Mutating a nanobody against a DUF6438 protein

Our target, a DUF6438 domain-containing protein from Bacteroidota: MKPTLYILLLILFSVSACKTQEKTQDTAVKEDTTIPKETEITQQTDPTPVKESLFITMERTPCLGMCPSYVIWIYNTGRVEYEGRTFAKKEGKHTKTLSKDAMDEITNMIKEIDFFNLEDKYDAQVTDIPSCIISVNLDGKKKKILDRYEGPKTLRNLEKLIDHHVIDDELIKVEE

Our starting binder, a nanobody: EVQLVESGGGLVQAGGSLRLSCVASGITLEDALMAWYRQPPGNERDWVATIFLDLTAYADSVKGRFTVSRDNAKNTLYLQMNSLEPEDTATYYCWDTESRIWGQGTLVTVSS

Predicted complex (target, then binder):
Amino acid sequence: MKPTLYILLLILFSVSACKTQEKTQDTAVKEDTTIPKETEITQQTDPTPVKESLFITMERTPCLGMCPSYVIWIYNTGRVEYEGRTFAKKEGKHTKTLSKDAMDEITNMIKEIDFFNLEDKYDAQVTDIPSCIISVNLDGKKKKILDRYEGPKTLRNLEKLIDHHVIDDELIKVEE
Amino acid sequence: EVQLVESGGGLVQAGGSLRLSCVASGITLEDALMAWYRQPPGNERDWVATIFLDLTAYADSVKGRFTVSRDNAKNTLYLQMNSLEPEDTATYYCWDTESRIWGQGTLVTVSS
């Protein structure tokens, strides 16, 4: 009747996985031991490898009217650089850092709209309208799109989402 | 590593013309987002023109006078500057928008 006492053990698959171990003995120990964890994690020869890399570039060009013109750079760290040009609400160089939630929202939309399978160019034979040039680097893929006219609504939603997160009162002017 | 080398600057009289060149290495200009900027003496760098694919765009101050173009076979960007004015006096820079790499610049001086 002892066996039934260990229904837990029987079902456990075996803990067998465990037996490599135990008991007195087994932990063989010989061996293992000892060791301290060294340091491995804090070996410290491993500073956090934070090579910042470009995630998104978005440029809006002028038109004959009063179209805001600017460039946005978003880095994988959430760092934003911004350069406002003609008619931009914020003129000159600015910076901010996006929250993780903002970065996740942008990343999720890039995936949802299937950005990397869109066309390289959405253009028309219409003069003097502004363009949006958007470049994304994500998961080892890189793509640039010229969105001048008749781009997909989903692509324009991504462009607006980027504007929304970047261009607000949290932009800090960079003094030169 | 991206490298940009500008040339073609010099002294020119008002009303004259000049063509600047920017030879690129480490990138392929055919599908790059490129720009020209200029820095007048004692001032900040100002955007002049952008080129990407067949798109060209210009600052209002240079529209109709300046033309940006590209020779993909030579991997070279150009800025043709016509009807030059003393206010066009500046160091002109080629710029790769994604990498944010500048060239060393080429000085243009427009005398009246």

The site is mostly strands, with neighbouring loops. The binder's CDR2 lies against the target's I133 and L146, its CDR3 meets W73 and the lysines K142 and K144, and its framework reaches P62, E83 and R85. Numbering is sequential along each chain, not by an antibody scheme, and every mutation is in the binder. All structures and binding effects here are predictions, not experimental findings.

We begin with L55N and T97L. In CDR2, L55 rests on the target's S131, I133 and L146; in CDR3, T97 makes a backbone hydrogen bond to W73. For this variant, predicted affinity declines sharply. The binder docks differently, with N55 on the target's M66 and L97 on C67 and P68. Either mutation could be responsible. The starting design remains our baseline, which changes only when a variant beats it.

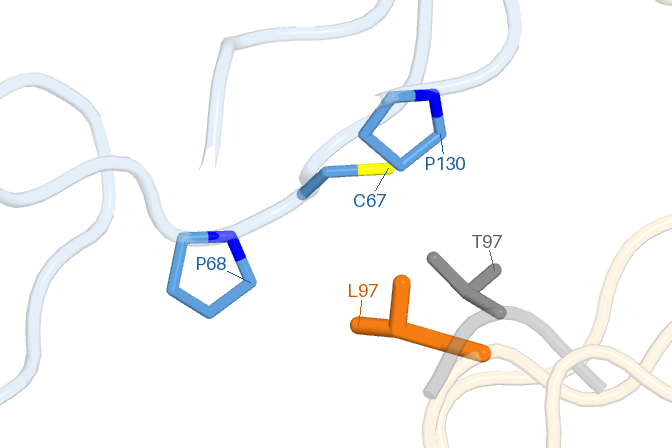
T97L by target C67, P68 and P130, with the old binder overlaid on the new pose (old side chain gray, new orange, target blue). Throughout, dashed lines are the polar contacts of just the one model drawn; the text follows the consensus of the predictions, so the two can differ.

Next come L33N, in CDR1, and L55F. Both leucines touch the target's I133, and L33 also touches E59. If these mutations were made, binding would probably be badly compromised. No reliable complex emerges, so there are no contacts to tell us why.

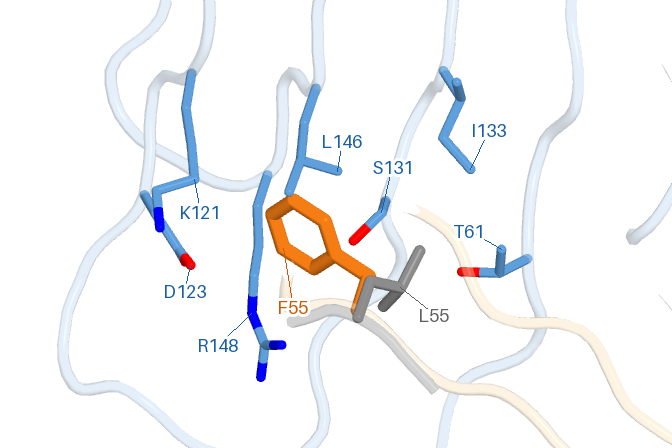
L55F overlaid on the earlier pose, near target I133, L146 and R148.

Now we pair L55F with T50M, in CDR2, where the threonine hydrogen-bonds to the target's E59. The binder's predicted grip tightens, and this becomes the baseline. M50 trades E59 for T61, F55 spans T61, S131, L146 and R148, and the binder's W95 gains contact with W73. The ring's wider reach may help, though this pair alone cannot assign credit.

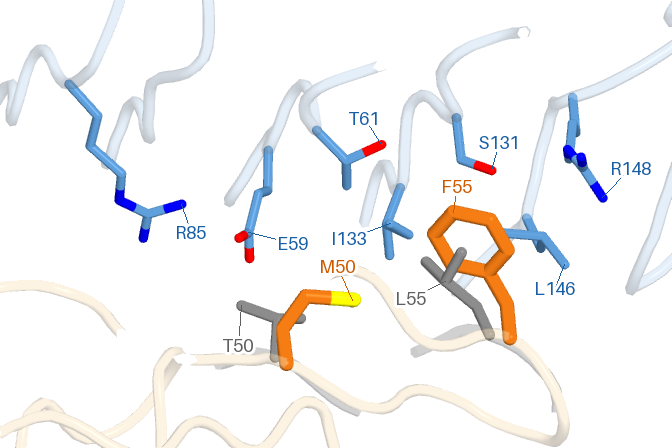
L55F and T50M with target E59, T61, L146 and R148.

Consider L33Y and F55D, replacing the leucine on the target's I133 and the ring on L146. They likely disfavor complex formation strongly, and no clear binding mode appears. Burying a carboxylate against leucine could be costly, but the tyrosine may also crowd its neighbours.

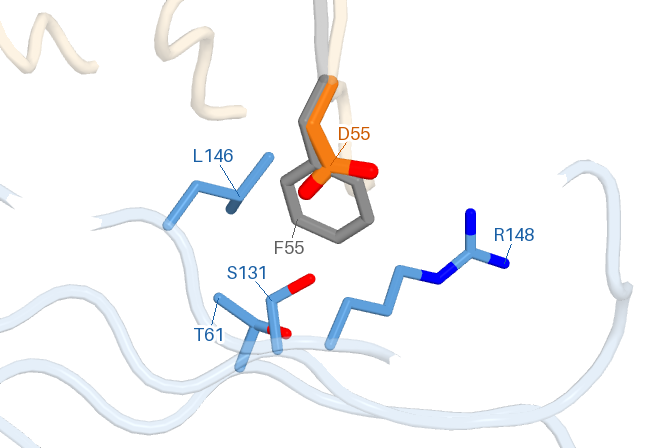
F55D overlaid on the earlier pose, near target S131, L146 and R148.

Then we have L53I and R100Y. In CDR2, L53 grazes the target's K121; in CDR3, R100 lies on W73 and forms a salt bridge with E81, close to R79. The prediction classes this variant as strongly affinity-reducing, with no dependable placement. Losing the arginine's charge is one possible cause.

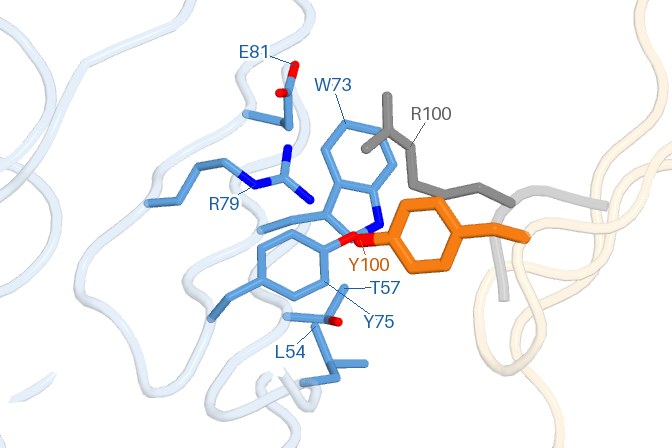
R100Y overlaid on the earlier pose, near target W73, R79 and E81.

T97V swaps a hydroxyl for a methyl beside the target's V71 and W73. Compared with the baseline, this binder shows essentially no change in predicted affinity, and we keep threonine. Valine loses V71 but retains the packing and hydrogen bond with W73, presumably because its shape is similar and the bond uses the backbone.

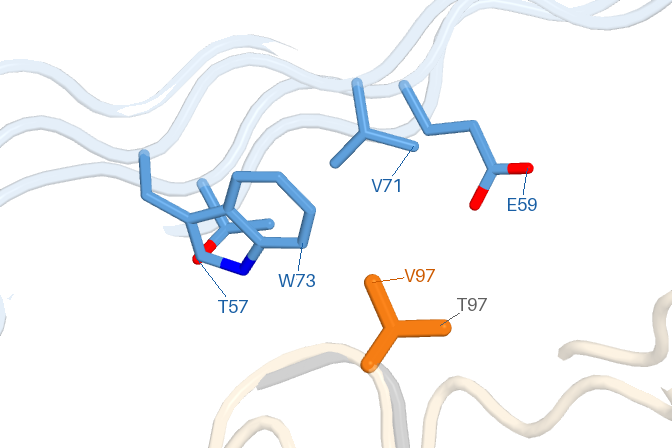
T97V with target V71 and W73.

R100N, on its own, puts a short amide where arginine meets the target's W73 and E81. Computed affinity falls steeply, and the binder finds no convincing position. Arginine probably suits this spot because it can both lie along an aromatic ring and offer positive charge to a glutamate.

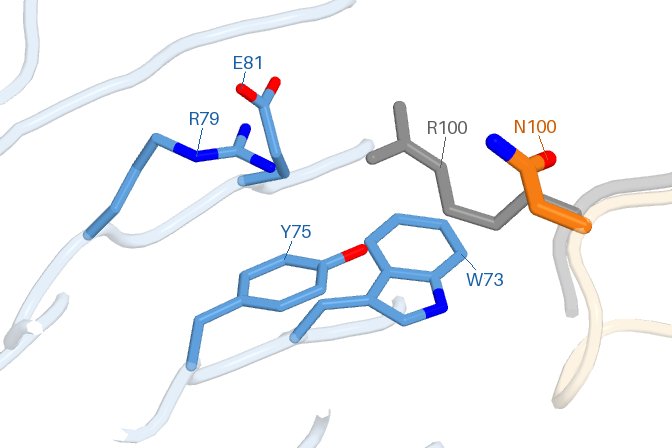
R100N overlaid on the earlier pose, near target W73, Y75 and E81.

Back in CDR2, take F52Y and Y58D. F52 sits on the target's I133, K144 and L146, while Y58 only brushes P62. With these mutations, binding would probably be about the same, so the baseline stands. Y52 keeps those partners and D58 stays marginal, suggesting that neither change disturbs the packing.

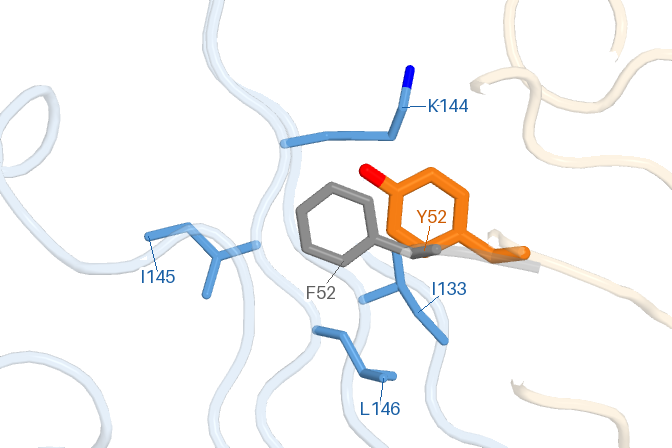
F52Y with target I133, K144 and L146.

E98V alters a CDR3 glutamate that forms salt bridges with the target's K142 and K144, hydrogen-bonds to S135, and touches L54 and T57. The modelled grip loosens greatly, leaving no trustworthy complex. The likely reason is that valine's side chain can neither pair with lysine nor accept a hydrogen bond.

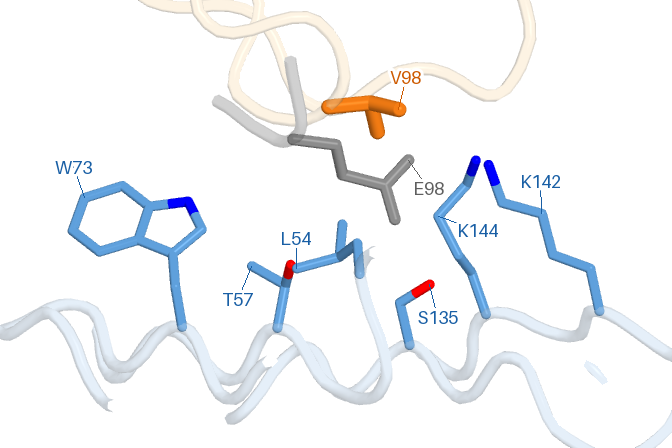
E98V overlaid on the earlier pose, near target S135, K142 and K144.

F52V replaces the ring on the target's I133, K144 and L146 with a small branched group. It likely leaves complex formation about unaffected, and is not carried forward. Valine still reaches I133 and K144 but loses L146, and the binder's L33 slips off I133. A ring appears dispensable here.

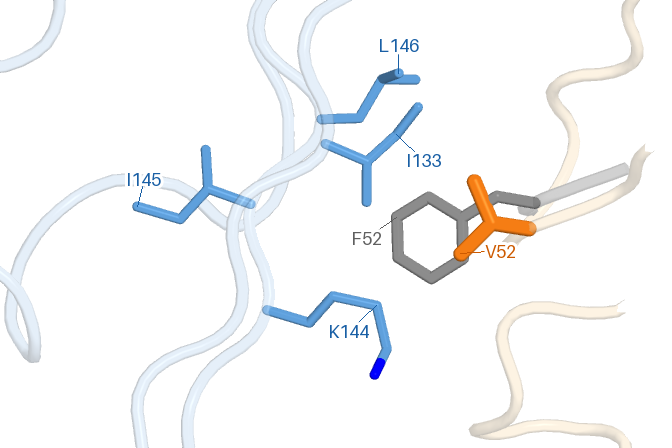
F52V with target I133, K144 and L146.

M50T returns the methionine on the target's T61 to threonine. This mutation is predicted to be affinity-enhancing, and gives us a new baseline. The hydrogen bond to E59 returns, and the binder's framework K63 gains a salt bridge to D128. A small hydroxyl seems the better partner for E59. Since only L55F now differs from the start, we can also credit phenylalanine with a gain of its own.

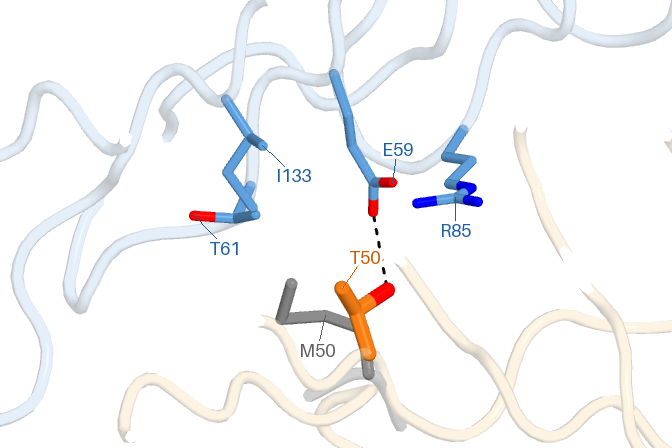
M50T with target E59 and T61.

Now try F52R with R100Y, changing the ring on the target's I133, K144 and L146 and the arginine on W73, Y75 and E81. Against the baseline, this binder shows a large predicted loss of affinity, and its placement is uncertain. R52 might repel K144, but losing R100 could be explanation enough.

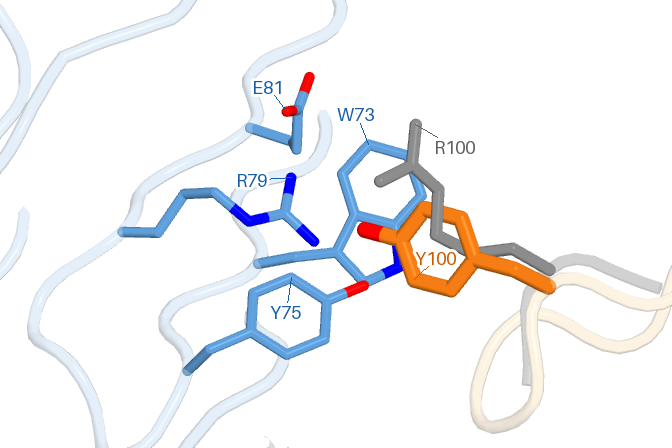
R100Y overlaid on the earlier pose, near target W73, Y75 and E81.

L53E and T97F change residues resting on the target's K121 and W73, respectively. For this variant, expected affinity drops far, with no well-defined complex. Both variants with a bulky residue at 97 fare badly, which hints at limited room, but each carries a second mutation.

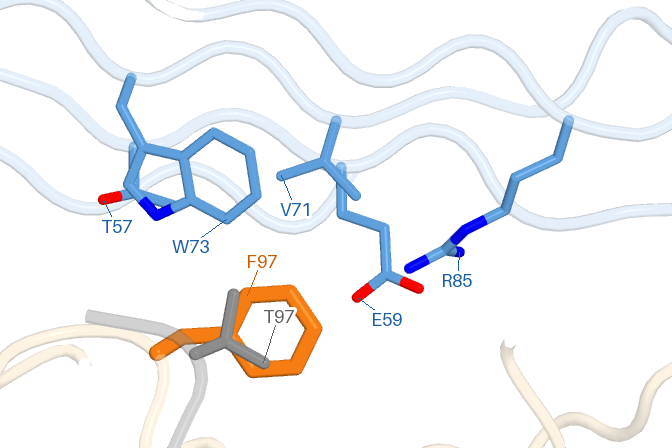
T97F overlaid on the earlier pose, near target V71 and W73.

Next are D31T and F55E. In CDR1, D31 makes a backbone hydrogen bond to the target's K144, while F55 covers T61, S131, I133, L146 and R148. Were these made, binding would probably be much weaker. T31 keeps the backbone bond. E55 hydrogen-bonds to S131 and pairs with R148, but gives up T61 and I133, and the binder's K63 loses D128. The new polar contacts may not repay the cost of stripping water from a charge on this partly hydrophobic patch.

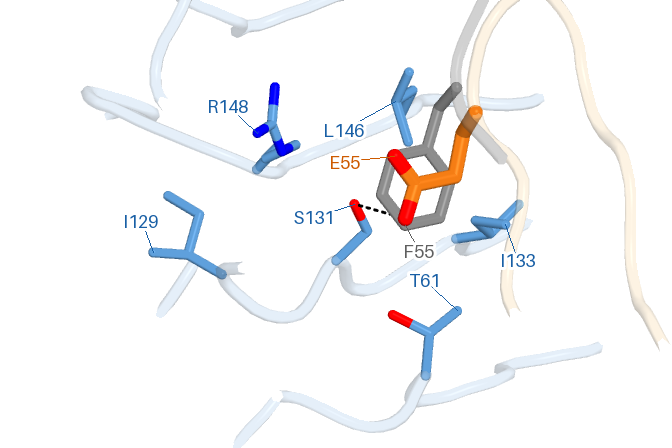
F55E with target S131, I133, L146 and R148.

Here the binder is altered by D31T, again at the K144 contact, and by W95Y, whose CDR3 tryptophan only skims the target's W73. Its predicted grip tightens, and both mutations join the baseline. Y95 settles against W73, while T31 keeps the same backbone bond. Better aromatic packing is a plausible reason, but the two effects are not separated.

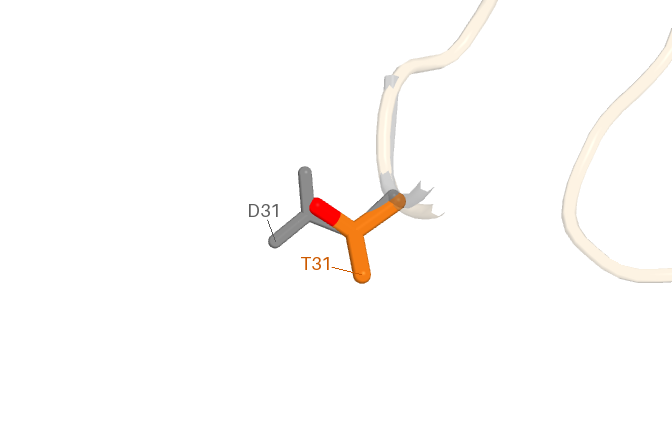
D31T, with no target residue close enough to draw.

R100G removes the side chain that lies on the target's W73 and E81 and hydrogen-bonds to Y75. This likely disfavors complex formation. Glycine makes no consistent contact, and the binder's E98 loses its touch on T57, again suggesting that arginine's reach and charge matter.

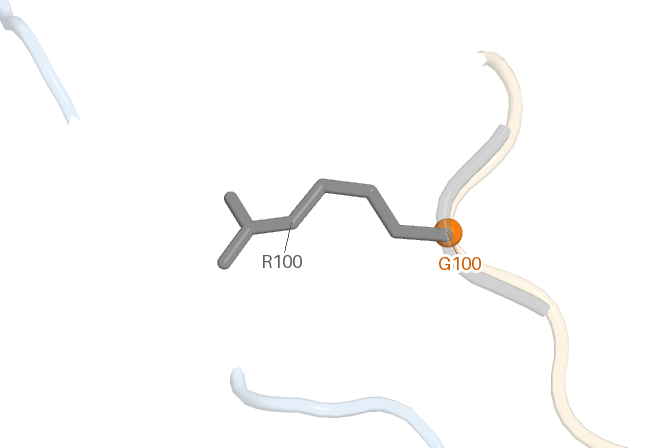
R100G, with the old binder overlaid on the new pose and no target residue close enough to draw.

Now take T31D and D54S. T31 bonds to the target's K144, and D54, in CDR2, forms a salt bridge with K121 near the like-charged D123. The pair is predicted to be affinity-reducing, so we drop it. The backbone bond survives, but S54 hardly reaches K121. The lost salt bridge may be the cause, though restoring aspartate at 31 could contribute.

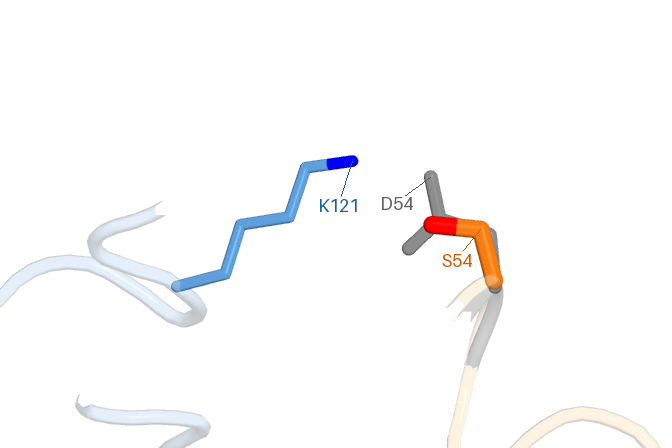
D54S by target K121, with the old binder overlaid on the new pose.

The best design carries D31T, L55F and W95Y, and is predicted, with a confidently modelled interface, to bind far better than the start: EVQLVESGGGLVQAGGSLRLSCVASGITLETALMAWYRQPPGNERDWVATIFLDFTAYADSVKGRFTVSRDNAKNTLYLQMNSLEPEDTATYYCYDTESRIWGQGTLVTVSS

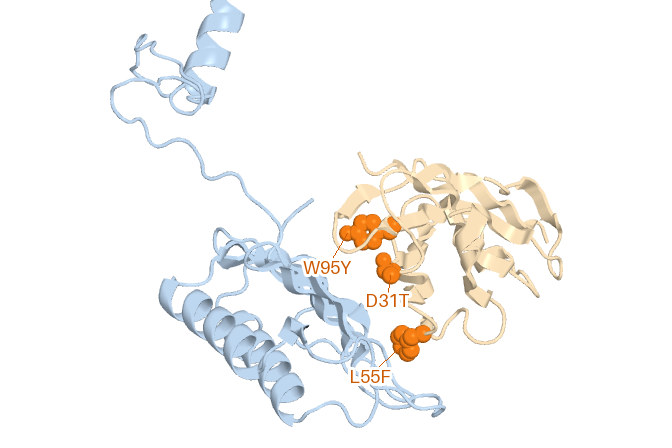
The final complex, with the target pale blue, the binder pale orange and side chains that differ from the start as orange spheres.

So what does this target want? Most clearly, the predictions favor phenylalanine at binder position 55, over the target's I133 and L146; threonine at 50, bonding to E59; glutamate at 98, facing S135 and K144; and arginine at 100, against W73, Y75 and E81. They favor T31 and Y95 as a pair, and more tentatively an aspartate at 54 for the target's K121. Binder position 52 accepts phenylalanine, tyrosine or valine, and 97 accepts threonine or valine.

The predictions argue against short, uncharged replacements for the binder's E98 and R100. With less certainty, because other mutations come along with them, they also argue against acidic or small polar residues at 55 and bulky ones at 97.